# Nanobody variants against a plasmid stabilization protein

Target, plasmid stabilization protein: MDIELTNFFKKKAQKLIKKDPSLNSALKKQINLFRSNPFYPSLHLHKLQGKRSEQYAIKIKSDLRALSIKSMDKKDTYIFFDLVTHDEY

Starting nanobody, numbered sequentially along the chain: EVQLVESGGRLVRTGGSLRLSCAASGSVSSIRYMGWFRQAPGKEREVVALIYVGNGDTWHADFVKGRFTISRDNAKNTVYLQMNSLKPEDTAVYYCAALNRRTLQWYWGQGTQVTVSS

Here is the predicted structure of the unmutated complex.
Amino acid sequence: MDIELTNFFKKKAQKLIKKDPSLNSALKKQINLFRSNPFYPSLHLHKLQGKRSEQYAIKIKSDLRALSIKSMDKKDTYIFFDLVTHDEY
Amino acid sequence: EVQLVESGGRLVRTGGSLRLSCAASGSVSSIRYMGWFRQAPGKEREVVALIYVGNGDTWHADFVKGRFTISRDNAKNTVYLQMNSLKPEDTAVYYCAALNRRTLQWYWGQGTQVTVSS
Repeated sequence: MDIELTNFFKKKAQKLIKKDPSLNSALKKQINLFRSNPFYPSLHLHKLQGKRSEQYAIKIKSDLRALSIKSMDKKDTYIFFDLVTHDEY
Repeated sequence: EVQLVESGGRLVRTGGSLRLSCAASGSVSSIRYMGWFRQAPGKEREVVALIYVGNGDTWHADFVKGRFTISRDNAKNTVYLQMNSLKPEDTAVYYCAALNRRTLQWYWGQGTQVTVSS
């Protein structure tokens, strides 16, 4: 599965890793699993419902999800644009 | 609440250019991303371009890369889509969209029709 990361996503990941260095390996693991098989059970890939409906979520850690938009042009690519934690709700 | 008003969609010939505009009003300080999506008849809505409101970083889909450019006027809370080298397959309703940073909701405009004739 092809992916792209926005600059905002990269910067937010760096900020979160400074707070919790273990996130670096967790994020790398989950992104690599997504590239290999986006339906891997530990990812919990799902499309958001209702007013959030144009985006998808995967689990990074118990309190952290990565949000993406799917591009459907010539082949499916997920554009990861945000990481969502408890502190942001 | 955020309200989005698109303008600029019209009929153009293949190879032509258009500039779409989208003015945001209301709770504009809550917007994290703005962008353009499009929907052709019988197809799913697809992302065309995104802009991060904070520093203006952009993203463009591969199918428009080099032809379309998203930009933003921070003072007017307006985003633009400059569309060059238009093709018949670019024919669609173009929607302005804004992502609320807190609720993670997308707000949508009513859409503007772009028609590219042979």

All structures and effects on binding described here are computed predictions, and none has been measured.

## The surface around target F8

The first mutant combines Y52F in CDR2 with Q105R in CDR3. In the starting design, binder Y52 lies against target F8, and binder Q105 against target K51. The pair is predicted to strengthen binding, and the mutant becomes the reference, the best design so far, on which further substitutions are made.

F52 stays on target F8, while R105 meets target Q49. The pose also shifts: binder Y33 loses its hydrogen bond to target T6 and reaches target D82, and binder R45 approaches the like-charged target R52. Neither substitution can be credited alone.

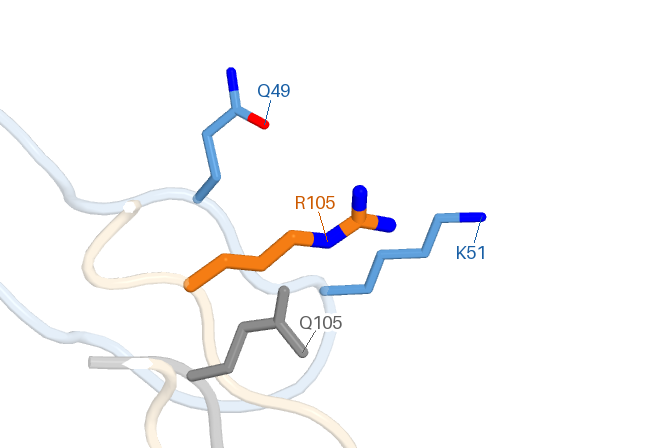
Q105R beside target Q49 and K51, with the old side chain in gray, the new one in orange and target residues in blue. Dashes in these pictures mark polar contacts in a single prediction; the text follows the consensus of the predictions, so the two can differ.

F52L replaces the ring resting on target F8 with a smaller aliphatic side chain. Placed in the reference, it seems favorable to predicted binding and is carried forward. L52 keeps the contact, binder L50 and D57 now touch target F8 too, and binder Y33 gains a hydrogen bond to target D82. Less bulk at position 52 may let its neighbors settle around the target's ring.

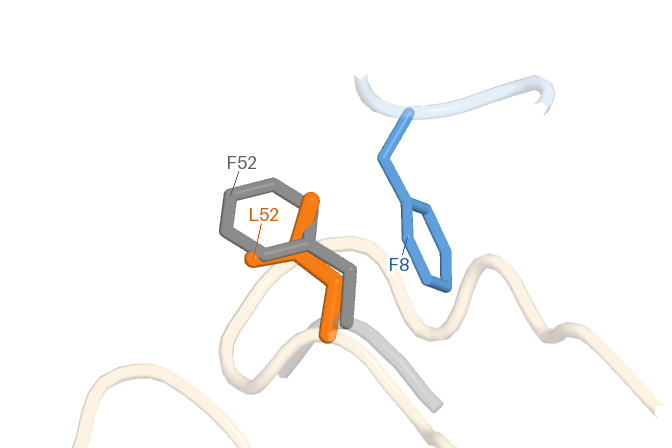
F52L beside target F8.

Y33G removes a CDR1 side chain that contacts target F8, F81 and D82 and hydrogen-bonds to D82 and the F81 backbone. Carrying Y33G, the nanobody is predicted to be a far weaker binder than the reference, which is retained. The mutant cannot be placed reliably on the target. Glycine offers neither the ring nor the hydroxyl, and its flexibility may also loosen the loop.

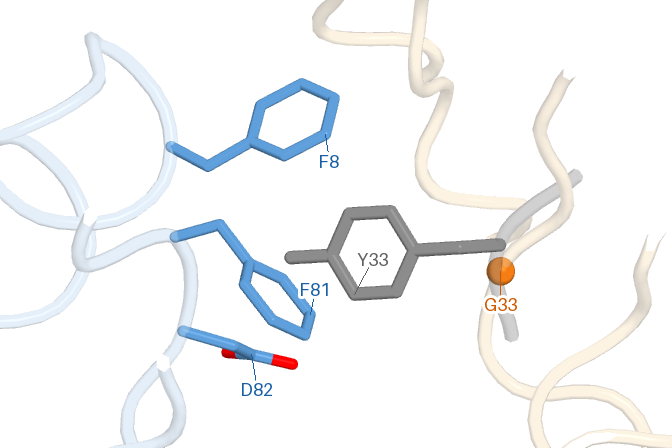
Y33G with target F8, F81 and D82.

## CDR contacts along the target's strands and loops

W59M and W106F replace two binder tryptophans. W59 in CDR2 hydrogen-bonds to target E4 and covers target T6, F8 and I79. W106 in CDR3 sits against target L48, Q55, I69 and F81, with hydrogen bonds to target Q55 and the Q49 backbone. Under these substitutions, predicted affinity drops sharply, and neither is kept.

No dependable model of the complex emerges. Both replacements are smaller and lack the indole NH, so lost packing and hydrogen bonding are plausible causes, though the two sites cannot be separated.

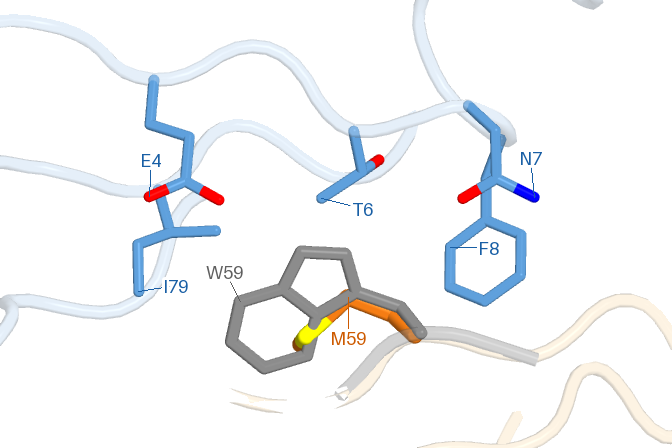
W59M laid onto the reference pose, with target E4, T6, N7, F8 and I79.

R32K is paired with L104P. In the reference, binder R32 has no consistent partner, while binder L104 touches target L48, L67 and Y89. With both substitutions, the nanobody is expected to bind about as tightly, and the reference stands.

K32 forms a salt bridge with target D82 but lies near the positive target K12. P104 retains only target Y89, and binder W106 loses its backbone hydrogen bond to target Q49. Gains and losses may roughly cancel.

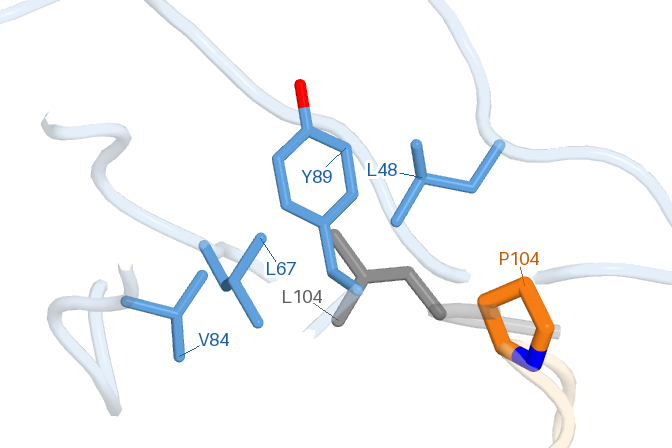
L104P with target L48, L67, V84 and Y89.

Y33W enlarges the aromatic side chain that lies against target F8, F81 and D82. The predicted result is improved binding, and this mutant becomes the reference. W33 keeps those partners and a hydrogen bond to target D82, although the bond to the target F81 backbone is gone. Binder R32 gains target V84, while binder L50 and W59 leave target F8. The broader indole probably fills the space by the target's phenylalanines better while still offering a donor to the aspartate.

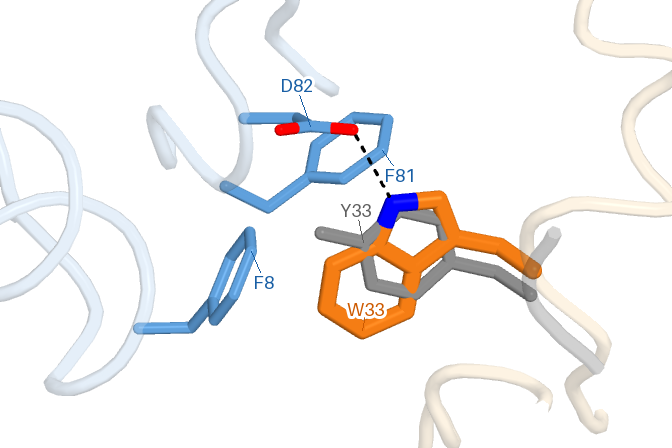
Y33W with target F8, F81 and D82.

W59N and R101N put small amides in CDR2 and CDR3. Binder W59 hydrogen-bonds to target E4 and rests on target T6 and I79, whereas binder R101 only grazes target E88 and Y89. The prediction is that the pair greatly weakens binding, so it is set aside. The binding mode becomes uncertain. W59N is the likelier cause because it removes the more substantial contacts, but this mutant does not isolate it.

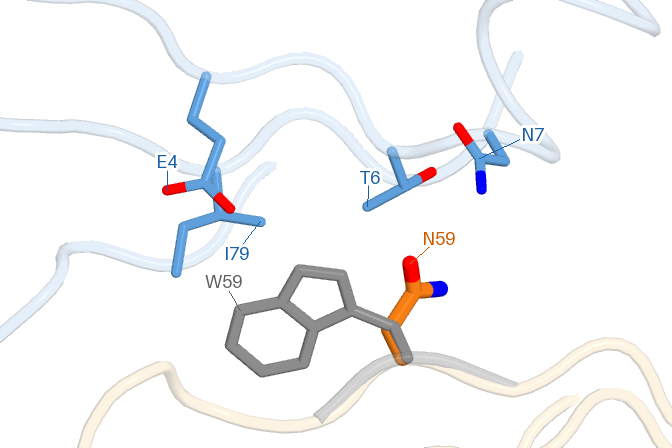
W59N laid onto the reference pose, with target E4, T6, N7 and I79.

## CDR1 and its neighbors near target F8 and D82

W33Y restores the earlier tyrosine, and L52E adds an acidic side chain. Both outgoing residues touch target F8, and W33 also engages target F81 and D82. In the reference, this combination appears strongly unfavorable to predicted binding and is not adopted.

There is no trustworthy pose to inspect. Giving up the tryptophan presumably costs something, but tyrosine supports a bound pose in earlier designs. The size of the loss may reflect this particular combination, and the contacts do not explain it.

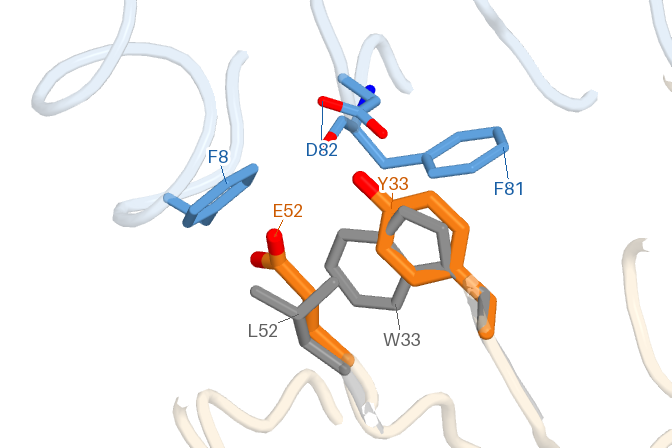
W33Y and L52E laid onto the reference pose, with target F8, F81 and D82.

R32Y is combined with W59N. Binder R32 now forms salt bridges with target D82 and E88, touches target V84 and lies near target K12, while binder W59 engages target E4, T6 and I79. Carrying both substitutions, the nanobody is modelled as a much weaker binder, and the reference is unchanged.

Its position on the target is unresolved. Tyrosine cannot form the salt bridges, but W59N is shared with an earlier large loss, so the effect of R32Y itself remains unknown.

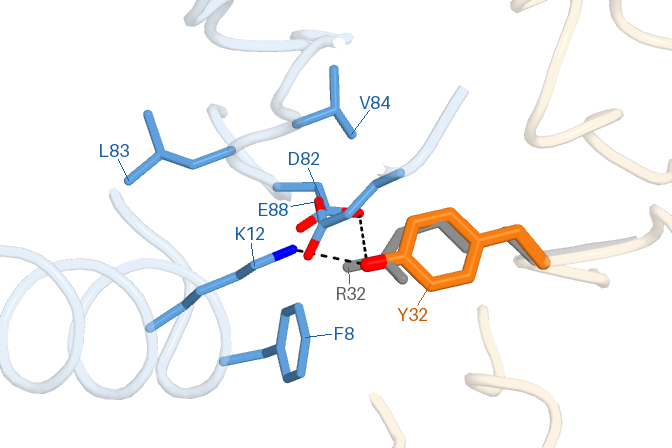
R32Y with target F8, K12, D82, L83, V84 and E88.

W33N puts a short polar side chain where the indole meets target F8, F81 and D82. Under this substitution, computed affinity falls steeply, and W33 stays. N33 reaches only target F81 and makes no hydrogen bond to target D82, and binder R32 loses target V84. Together with the glycine, tyrosine and tryptophan variants, this suggests that position 33 needs reach and aromatic surface, and that hydrogen-bonding ability alone is insufficient.

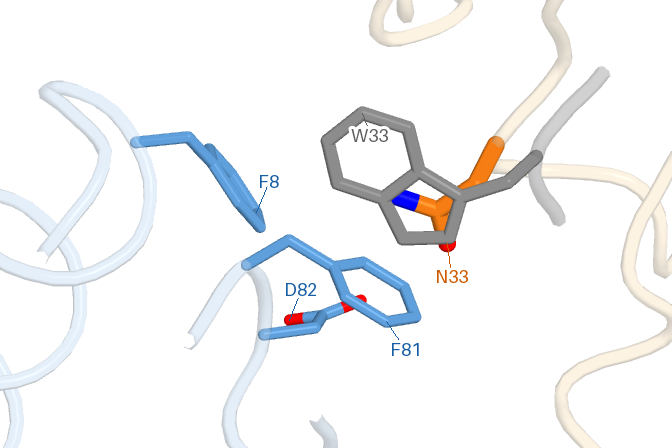
W33N with target F8, F81 and D82.

## The CDR2 and CDR3 flanks

L50Y and L104D replace two binder leucines. L50 contacts target I69 and F81, and L104 contacts target L48, L67 and Y89. With this pair, the nanobody is expected to bind far less tightly, and both leucines are retained. No convincing arrangement of the complex is found. Tyrosine may crowd the first site, and aspartate would bring charge into the largely nonpolar second one. Either could account for the loss.

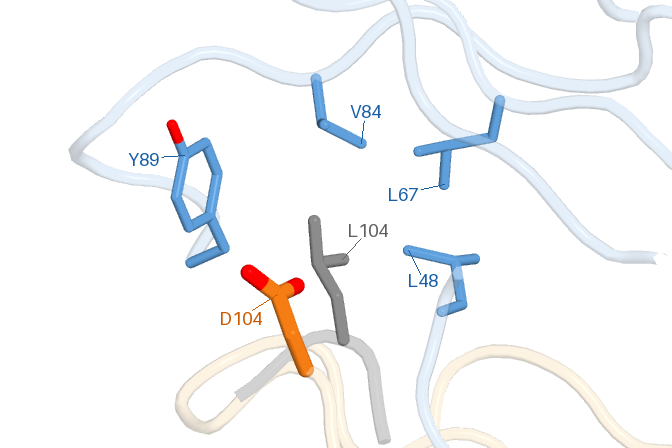
L104D laid onto the reference pose, with target L48, L67, V84 and Y89.

R105Q returns the binder residue lying against target Q49 to its starting identity. On balance, predicted binding is essentially unaffected, and the reference keeps R105. Q105 touches the same target residue, although binder W106 loses contact with target L48. A positive charge therefore seems unnecessary at this position.

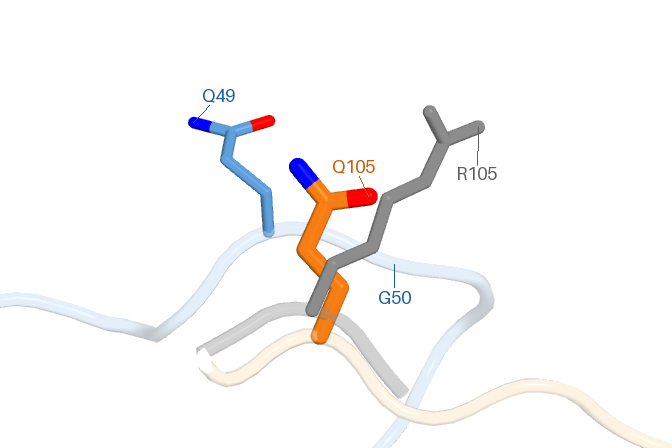
R105Q with target Q49 and G50.

W59S is made together with R105Q, changing the binder residue on target E4, T6 and I79 as well as the one on target Q49. The pair is predicted to weaken binding severely and is not carried forward. The mutant has no well-defined pose. Because R105Q alone changes little in the same reference, the loss points to W59S. Serine is probably too short to cover target I79 or reach target E4.

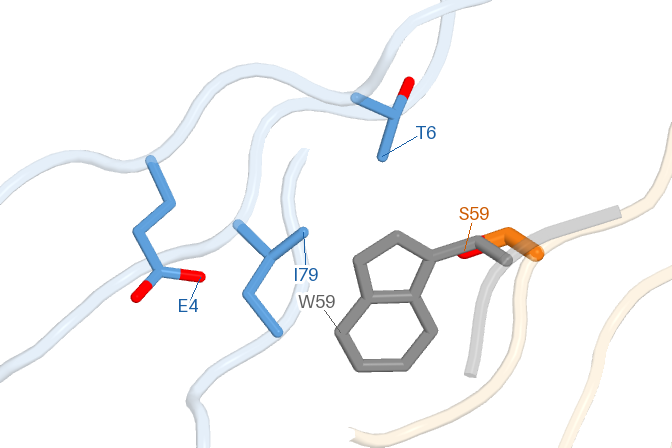
W59S with target E4, T6 and I79.

D57L and R105L exchange charged residues for leucines. Binder D57 touches target F8 and forms a salt bridge with target K11, and binder R105 lies along target Q49. Together they appear highly unfavorable to predicted binding, and the reference stands.

L57 still meets target F8 and L105 still meets target Q49, but the salt bridge is gone. Its loss is the most evident explanation, particularly as position 105 tolerates an uncharged glutamine, though a cost from R105L is not excluded.

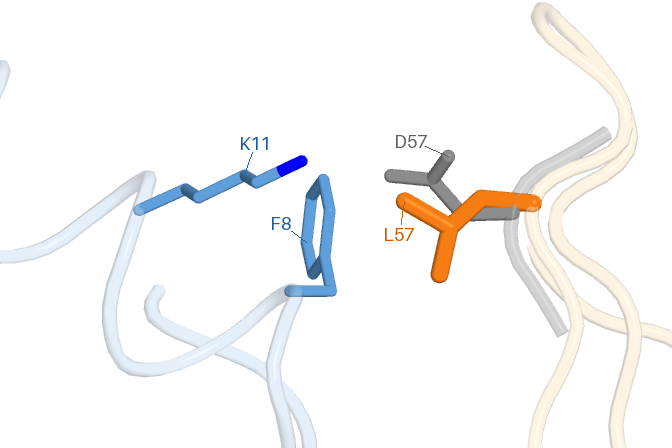
D57L with target F8 and K11.

L52E is paired with R101I. Binder L52 rests on target F8, and binder R101 makes only glancing contact with target E88 and Y89. Carrying both, the nanobody is predicted to be a stronger binder and becomes the reference.

E52 remains against target F8, and I101 contacts target V84, which binder R32 no longer touches. Binder N55 gains target F8, and binder W59 adds packing against target E4. Isoleucine plausibly suits the nonpolar valine, while glutamate may lay its methylene groups on the ring with its charge exposed. Neither substitution is isolated, but E52 is evidently tolerated alongside W33 and I101, despite its earlier result with Y33.

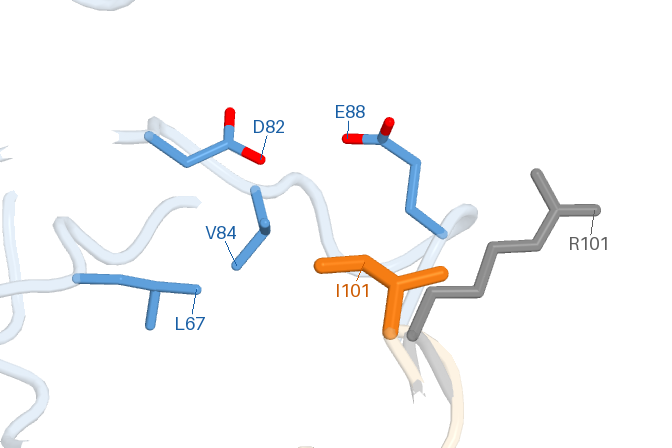
R101I with target L67, D82, V84 and E88.

W59S and R105K alter the binder tryptophan on target E4, T6 and I79 and the arginine on target Q49. Under this pair, modelled affinity falls a long way, and neither is adopted. The complex is too uncertain for contacts to be assigned. Lysine is a conservative replacement at a position that also accepts glutamine, so removal of W59 is again the probable cause.

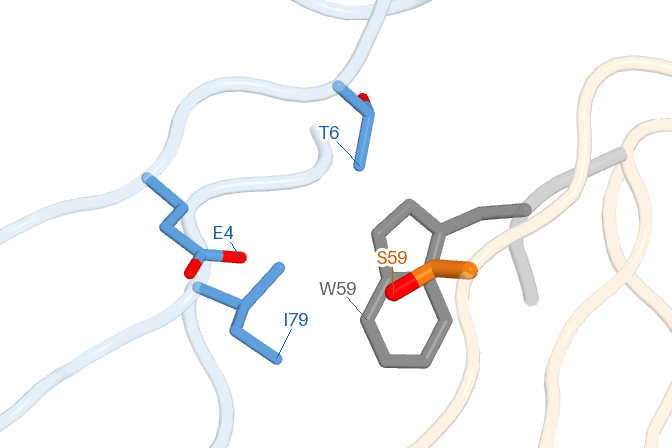
W59S beside target E4, T6 and I79.

## The complete interface

The best design overall is the mutant that adds L52E and R101I. It differs from the start by Y33W, Y52E, R101I and Q105R, has a confidently modelled interface, and is predicted to bind far better than the starting nanobody.

Final sequence: EVQLVESGGRLVRTGGSLRLSCAASGSVSSIRWMGWFRQAPGKEREVVALIEVGNGDTWHADFVKGRFTISRDNAKNTVYLQMNSLKPEDTAVYYCAALNIRTLRWYWGQGTQVTVSS

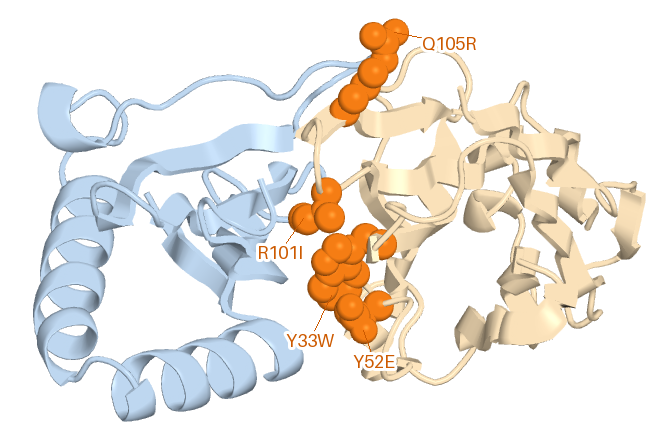
The whole final complex, with the target in pale blue, the binder in pale orange and the side chains that differ from the start as orange spheres.

The predictions favor large aromatic side chains that can also donate a hydrogen bond at binder positions 33 and 59. Tryptophan is the best residue tried at 33, against target F8, F81 and D82. W59 covers target T6 and I79 and bonds to target E4, and every mutant lacking it fares far worse, although each carries a second substitution. Binder L50, L104 and W106 cover the nonpolar surface formed by target L48, L67, I69 and F81 and seem worth keeping, on the evidence of paired substitutions only.

Around this core, the predictions favor a non-aromatic side chain of moderate size at binder position 52, either leucine or, together with W33 and I101, glutamate. They also support an acid at 57 facing target K11 and are consistent with a nonpolar residue at 101 facing target V84. Position 105 accepts arginine or glutamine. They disfavor small side chains at 33 or 59 and, less certainly, loss of the charge at 57, added bulk at 50 or an acid at 104.